Engineer: What is the target, and what are we starting from? I have an AraC effector-binding domain-containing protein from an alga of the Closterium peracerosum-strigosum-littorale complex, and the sequence may be only one domain of it.
Target sequence: MARETAETPGVASESPEFADLPNGMAVARRAVLHPSGIAQQCGVTYPMLGSHLKKSGAEPGRLYSIYFFFTPLLTRMENGIFYTPSSPDKTVPTDPAHGIIVVNHPEVKAAAMWHIGPYQKLGDTYKALCAWIRAQGKYPGSLMFEEYYTNPMEEKDPAKYKTRVYMSFSDSFLGSMGECSIM
The binder is a 72-residue minibinder made of helices.
Starting binder sequence: MTLLEIFEKMKKTKDEKELDKLADEAFEAAEKEFPELYEAIKKEIGPDEENRWLILLILYNVVKQAEFEKNQ

In silico complex, binder last:
């Protein structure tokens, strides 16, 4: 008999809220791919980035993804790991041979919502977040951002995955700078 | 109007009734200009009546991606 954990205590509210995107230094890789390849891209990229941080002596933080745009046929995305520099002006090196970049993500206003469950259900969470943004009299922006609080390599039950989902927004439709804000 | 032209007009529109009217025109333009992509979006996301603003955002991202790539 499988135990359902849909009422995970860490979901303080299934209600969305306004919150800033995570910000700071990260190592990342960017790609343009068919959405069916996203899982494999993540599976290769995160271990590679983790190894890169370890070799550089940096303290790894949260794993994240950004969708600069998403369609059923093509997406441009970034997969990354935030890190803590050993000092304020020291950065982890890039590695162009493996497509590893270093970025400093700015603070960006967003709306956020918890997603508890498998990644295949993330679309439902984005739909709910969009509807909530509209109910607040705002319009969703183009930036979609995901923070991963569980690691699929450690947690084997997809029903227990915990993801913080963000979308940018603006006061007018398409007034958002979201598609360029990560630069 | 092209899809891009409709989105540019939507960016300037504060009236919700006019914005909804432009959204309907945007769906018509998307069907004419990008019929296969538009159908794929609806197949993945669901009907545009229930998912209007998410689908419009995706369509906008399609038309803006070429400009974004040129600046990278």

Analyst: The site is mostly greasy, with a few positive charges. Strand residues F69, F70, T71, L74, R76, M144 and M167 line it, with loop residues P72, L73, Y139 to S142, F173 and L174 around them. Helix residues Y126, K127, C130 and R134 complete it. Structures and binding changes alike are computed here; nothing has been measured.

Engineer: The first step pairs two replacements in the binder, L19A and I45V. L19, in helix 2, packs against the target's Y139 and F173, while I45, in helix 3, gives a backbone hydrogen bond to the target's K127. Does predicted binding go down?

Analyst: Yes, it is predicted to go down, so the reference stays as it was. The model finds no placement it trusts for this variant, so there are no new contacts to read. Both side chains shrink, which probably costs greasy contact, but the two effects can't be separated.

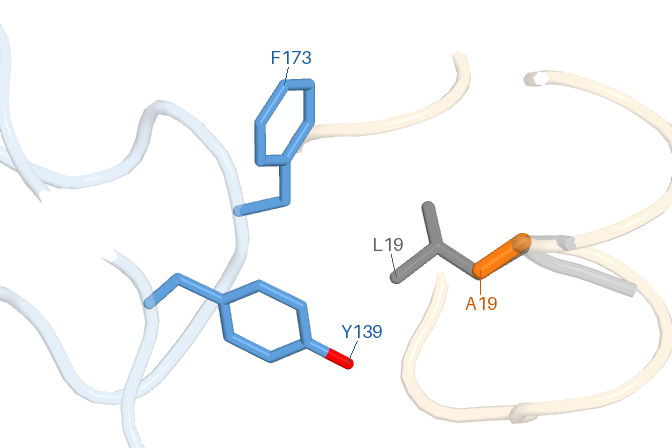
Binder replacement L19A laid onto the earlier design's pose, with the old side chain in gray, the new one in orange and the target's Y139 and F173 in blue. Throughout, dashed lines are the polar contacts of just the one model drawn; some don't hold up in repeat predictions, and the text doesn't count them.

Engineer: Next, R52K with I58L, both in helix 4. R52 has no lasting contact with the target; I58 packs on the target's T71. How does the pair compare with the reference in predicted affinity?

Analyst: It is predicted to outperform the reference, and both replacements are carried forward. L58 now lies against the target's F70 instead of T71, and K52 still touches nothing steadily. A greasy side chain against an aromatic ring is a sound match, though R52K may share the credit.

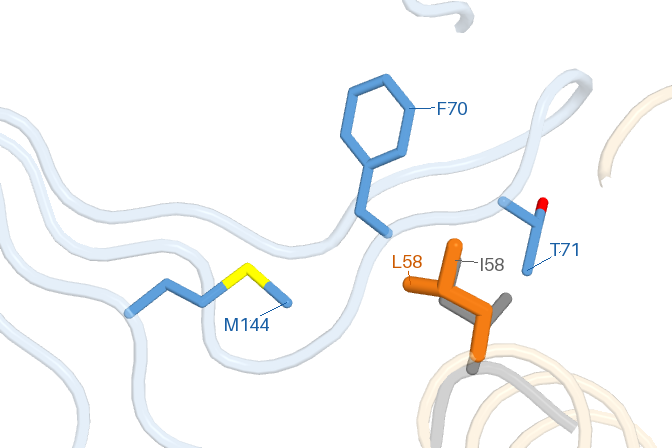
Binder replacement I58L beside the target's F70, T71 and M144.

Engineer: Briefly: L37D alone, and binding? L37 sits in helix 3 and packs on the target's L73.

Analyst: Improves it, by prediction, and D37 joins the reference. The new side chain hardly meets L73 at all, so the contacts don't explain the gain. They suggest only that grease isn't needed at this spot.

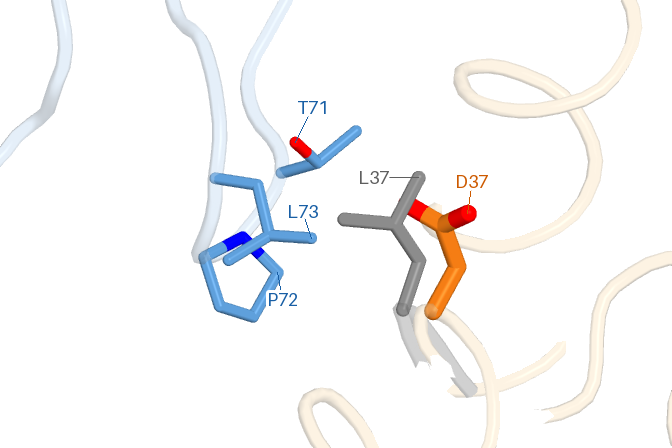
Binder replacement L37D near the target's T71, P72 and L73.

Engineer: If F7Y and I45A go in together, is the complex more or less stable? F7, in helix 1, packs on the target's F173 and L174. I45 packs on K127 as well as giving it the backbone hydrogen bond.

Analyst: Much less stable, according to the prediction, and neither is kept. Y7 holds F173 but loses L174, and A45 only grazes K127. Elsewhere, L56, L57 and Y60 each lose a contact, while N61 gains F70. Alanine is probably too small to cover K127, but the tyrosine may also contribute to the loss.

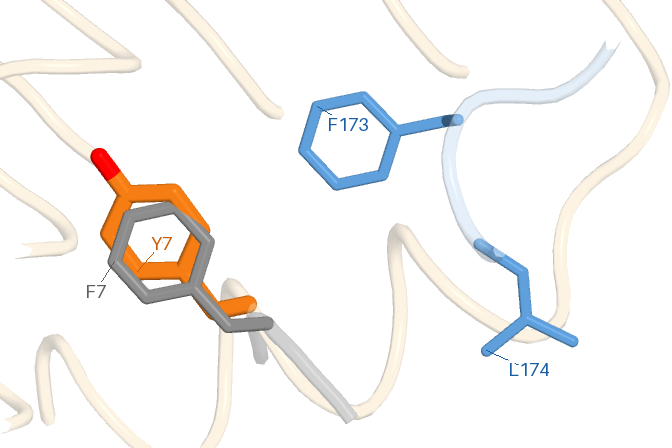
Binder replacement F7Y facing the target's F173 and L174.

Engineer: After W53Y and V62Q, how well does the binder bind? Both positions are in helix 4. W53 packs on the target's R134, Y139, P140 and F173, and V62 packs on T71.

Analyst: Probably far less well than before, so the reference keeps W53 and V62. Y53 still reaches R134, Y139 and F173 but not P140, and Q62 makes a hydrogen bond to T71. Contacts from A40, N51 and L58 also disappear. The smaller ring likely covers less of the surface, though V62Q came with it.

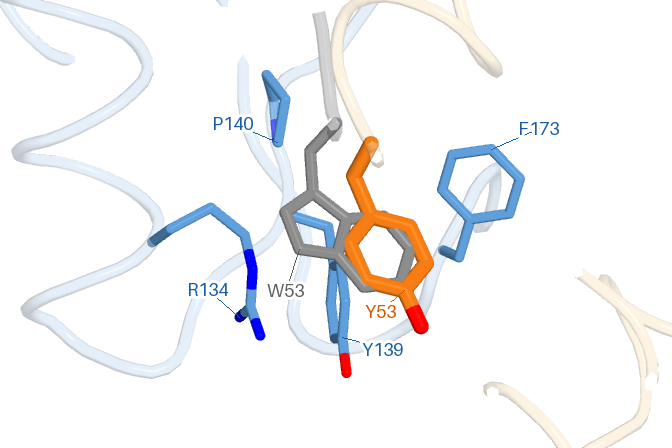
Binder replacement W53Y among the target's R134, Y139, P140 and F173.

Engineer: Now E16F by itself. E16, in helix 2, forms a salt bridge with the target's R134. Does predicted binding fall?

Analyst: Yes, it is predicted to fall a long way, and E16 stays. F16 has only a glancing contact with Y139, and L57, L58 and Y60 lose contacts too. The likely reason is charge: phenylalanine can't pair with the arginine.

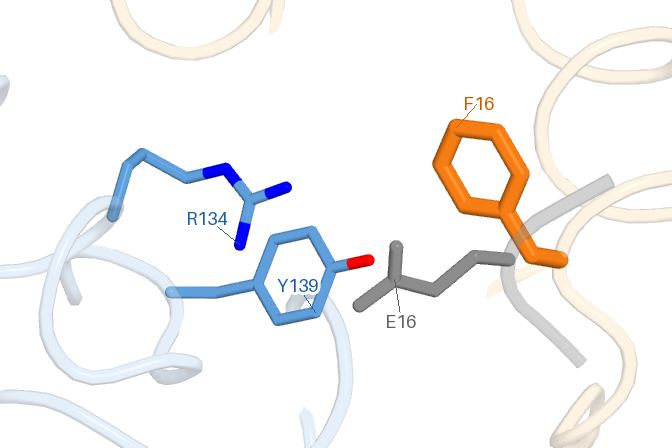
Binder replacement E16F near the target's R134 and Y139.

Engineer: The next step joins K11S and Q65L. K11, in helix 1, packs on the target's L174. Q65, in helix 4, packs on F69 and L74 and hydrogen-bonds to R76. How does this variant compare with the reference?

Analyst: It is predicted to fall short, and the reference doesn't change. S11 still meets L174. L65 keeps F69 and L74 and adds I182, as does F68, but the bond to R76 is gone, and so is E16's salt bridge. Leucine has no polar group to offer R76, which may matter, but K11S isn't ruled out.

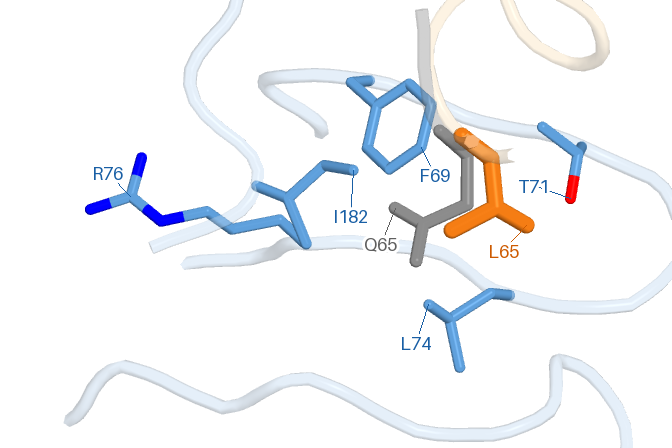
Binder replacement Q65L with the target's F69, T71, L74, R76 and I182.

Engineer: Briefly: E44Q plus L57I, and binding? E44, in helix 3, only brushes the target's P72 and K127. L57, in helix 4, packs on P140, G141 and M177.

Analyst: Improves it, as predicted, and both enter the reference. Q44 now packs properly on P72. I57 keeps P140 and G141, gives up M177, and picks up S142 and F173. An uncharged side chain may suit the proline better, but the pair can't be split.

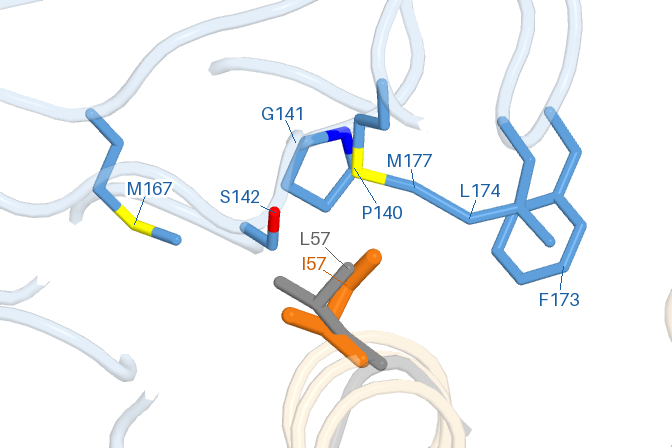
Binder replacement L57I near the target's P140, G141, S142, M167, F173, L174 and M177.

Engineer: If D48P and L58I go in, is the complex more or less stable? D48 is in a loop and has no steady contact with the target. L58 packs on F70.

Analyst: More stable, the model predicts, and both are carried forward. P48 still touches nothing steadily, while I58 returns to T71, its partner at the start. Since I58L also came with a gain earlier, the contacts don't settle which residue is better at 58. Proline's stiffness may help the loop, but that is a guess.

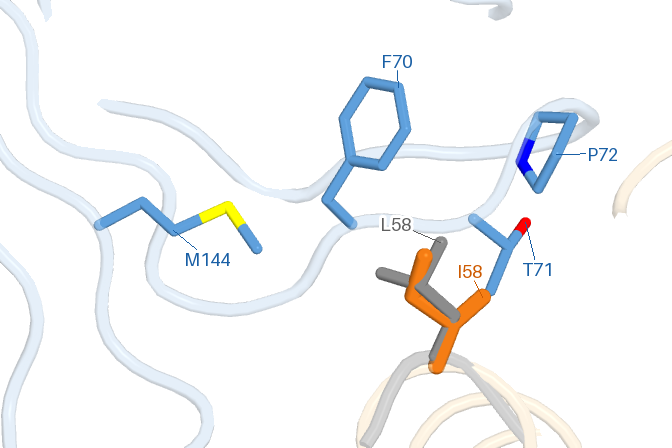
Binder replacement L58I beside the target's F70, T71, P72 and M144.

Engineer: After K32I and F68L, how well does the binder bind? K32, in helix 2, has no steady contact, and F68, in helix 4, just grazes the target's R76.

Analyst: Probably about as well as before, so the reference is left alone. I32 still has no steady contact, and L68 grazes R76 just as F68 did. With so little contact before or after, a level result is unsurprising.

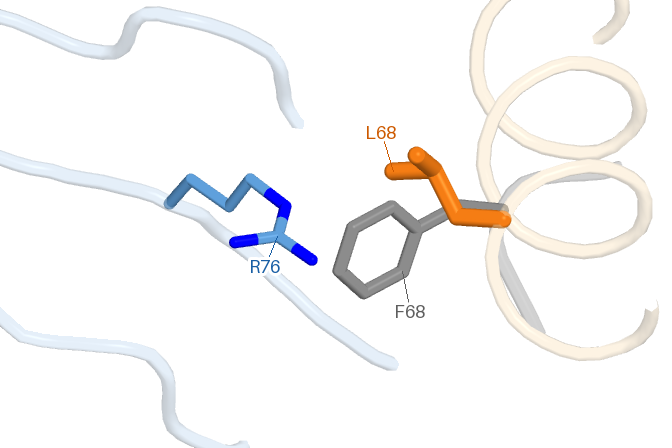
Binder replacement F68L near the target's R76.

Engineer: Q44F is next, on its own. Q44 packs on the target's P72. Does predicted binding go down?

Analyst: No, it is predicted to stay level, and Q44 remains in the reference. F44 keeps P72 and adds F70, yet the extra aromatic contact brings no predicted gain. The contacts alone don't say why.

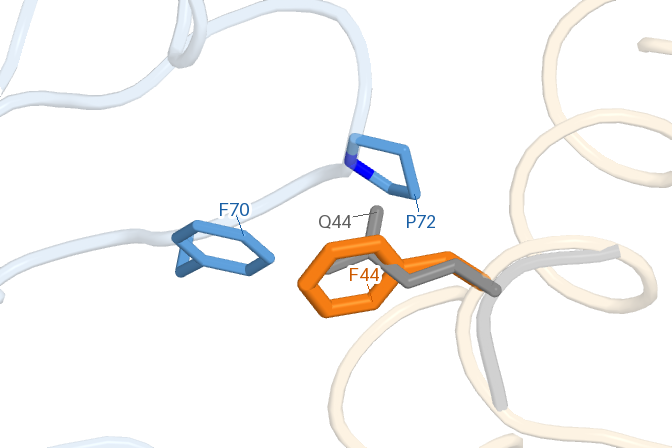
Binder replacement Q44F facing the target's F70 and P72.

Engineer: What about M10Y with Q44E, compared with the reference? M10, in helix 1, packs on the target's F173, and Q44 packs on P72.

Analyst: The prediction puts it below the reference, so neither is kept. E44 still packs on P72, but Y10 hardly meets F173, and L56 loses F173 as well. K12, K14 and L22 gain contacts that don't make up for it. The weaker grip on F173 is a plausible cause, though the added charge at 44 may play a part.

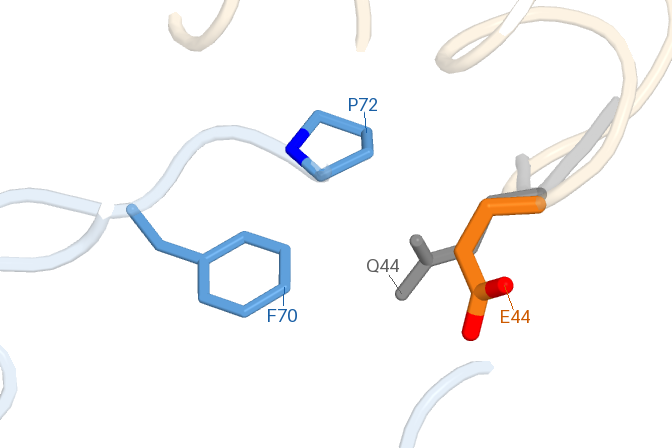
Binder replacement Q44E near the target's F70 and P72.

Engineer: Briefly: E36W and W53V, and binding? E36, in helix 3, packs on the target's L73. W53 packs on R134, Y139, P140 and F173.

Analyst: Impairs it badly, by prediction, and the reference stands. The model gives no trustworthy placement, so any new contacts are unknown. Valine is far smaller than tryptophan and has no ring, which probably hurts, but E36W could be responsible too.

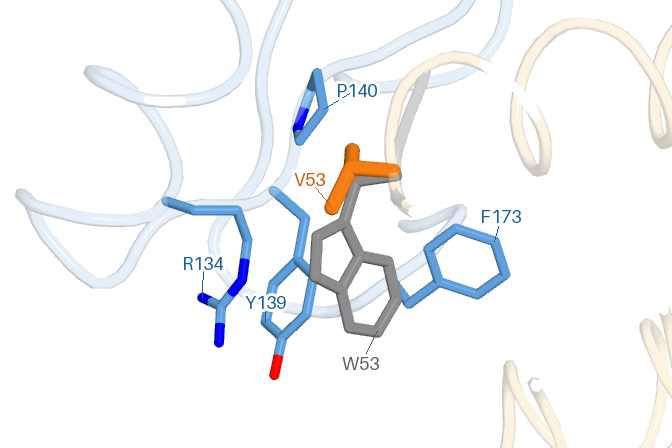
Binder replacement W53V laid onto the earlier design's pose, with the target's R134, Y139, P140 and F173.

Engineer: If E16D and Y60R go in, is the complex more or less stable? E16 holds its salt bridge with R134, and Y60, in helix 4, packs on the target's L174.

Analyst: Less stable, in the prediction, and both are dropped. D16 keeps the salt bridge and adds a hydrogen bond to Y139. R60 bonds to S176 and to the backbone of P140 and S176, and packs on S176 and M177, but leaves L174. F7 loses L174 too, L56 loses F173, and I45 loses its backbone bond to K127. New polar bonds apparently don't repay the lost greasy contact, though the two replacements remain tangled.

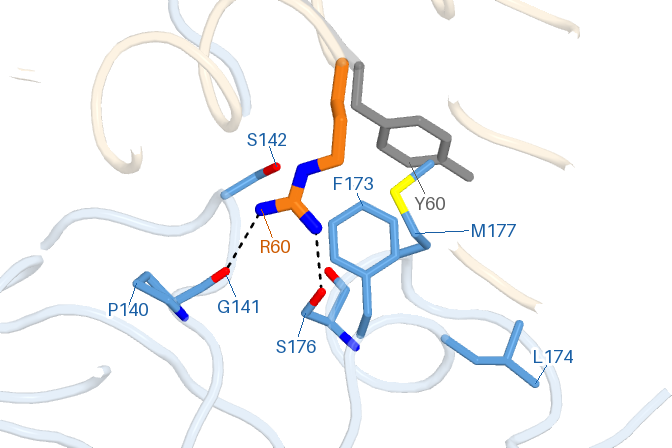
Binder replacement Y60R among the target's P140, G141, S142, F173, L174, S176 and M177.

Engineer: After L54F and F68L, how well does the binder bind? L54, in helix 4, packs on the target's K127 and C130, and F68 again just grazes R76.

Analyst: Probably less well than before, so the reference holds. F54 keeps K127 and C130 and adds Y126 and M144, while L68 has no steady contact. F7 and Y60 lose L174, and L56 loses F173. F68L was level alongside K32I, so suspicion falls on L54F; the bulkier ring may disturb its neighbors.

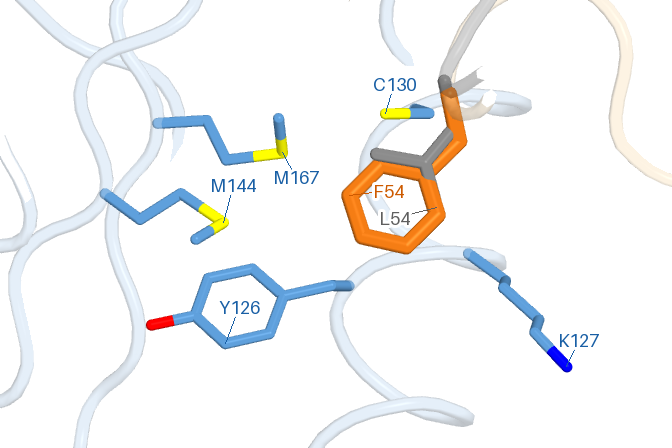
Binder replacement L54F with the target's Y126, K127, C130, M144 and M167.

Engineer: Which design stands, then?

Analyst: The reference set by D48P and L58I. It differs from the start by L37D, E44Q, D48P, R52K and L57I, with I58 back to its original residue. Its predicted binding is far better than the starting design's.
Final binder sequence: MTLLEIFEKMKKTKDEKELDKLADEAFEAAEKEFPEDYEAIKKQIGPPEENKWLILIILYNVVKQAEFEKNQ

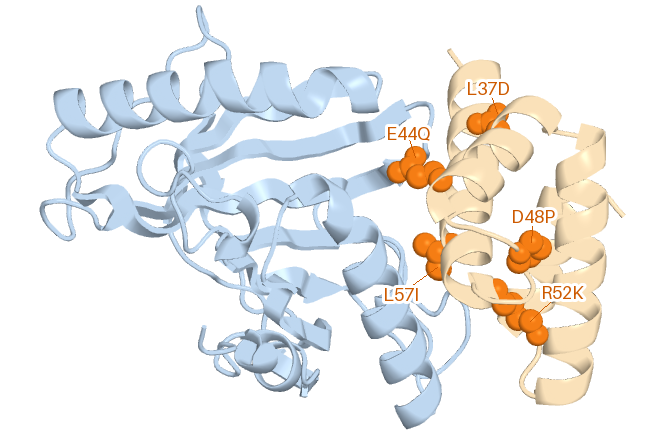
The whole final complex, with the target in pale blue, the binder in pale orange and the side chains that differ from the start as orange spheres.

Engineer: What does this target want from a binder?

Analyst: The predictions favor a greasy core with a few well-placed polar partners. Around the target's F173 and L174, they favor keeping F7, M10, L56 and Y60, and W53 most of all: both smaller replacements there came with large losses, though never alone. At 16, the clearest lesson is a negative charge for R134, since E16F failed by itself; aspartate kept the bridge, but its step was still worse.

I45 is best left whole beside K127, and L54 looks better than a larger ring there. Q65 seems useful for both its packing and its bond to R76. Position 44 accepts glutamine or phenylalanine against P72, while glutamate looks less favorable, though it was never tested alone. Position 57 suits isoleucine, 58 takes leucine or isoleucine, and 37 does well with aspartate.

What to avoid, as far as the predictions go, is shrinking the large greasy residues, removing the charge at 16, or trading greasy contact for new polar bonds. More contacts don't guarantee better predicted binding, as Q44F shows.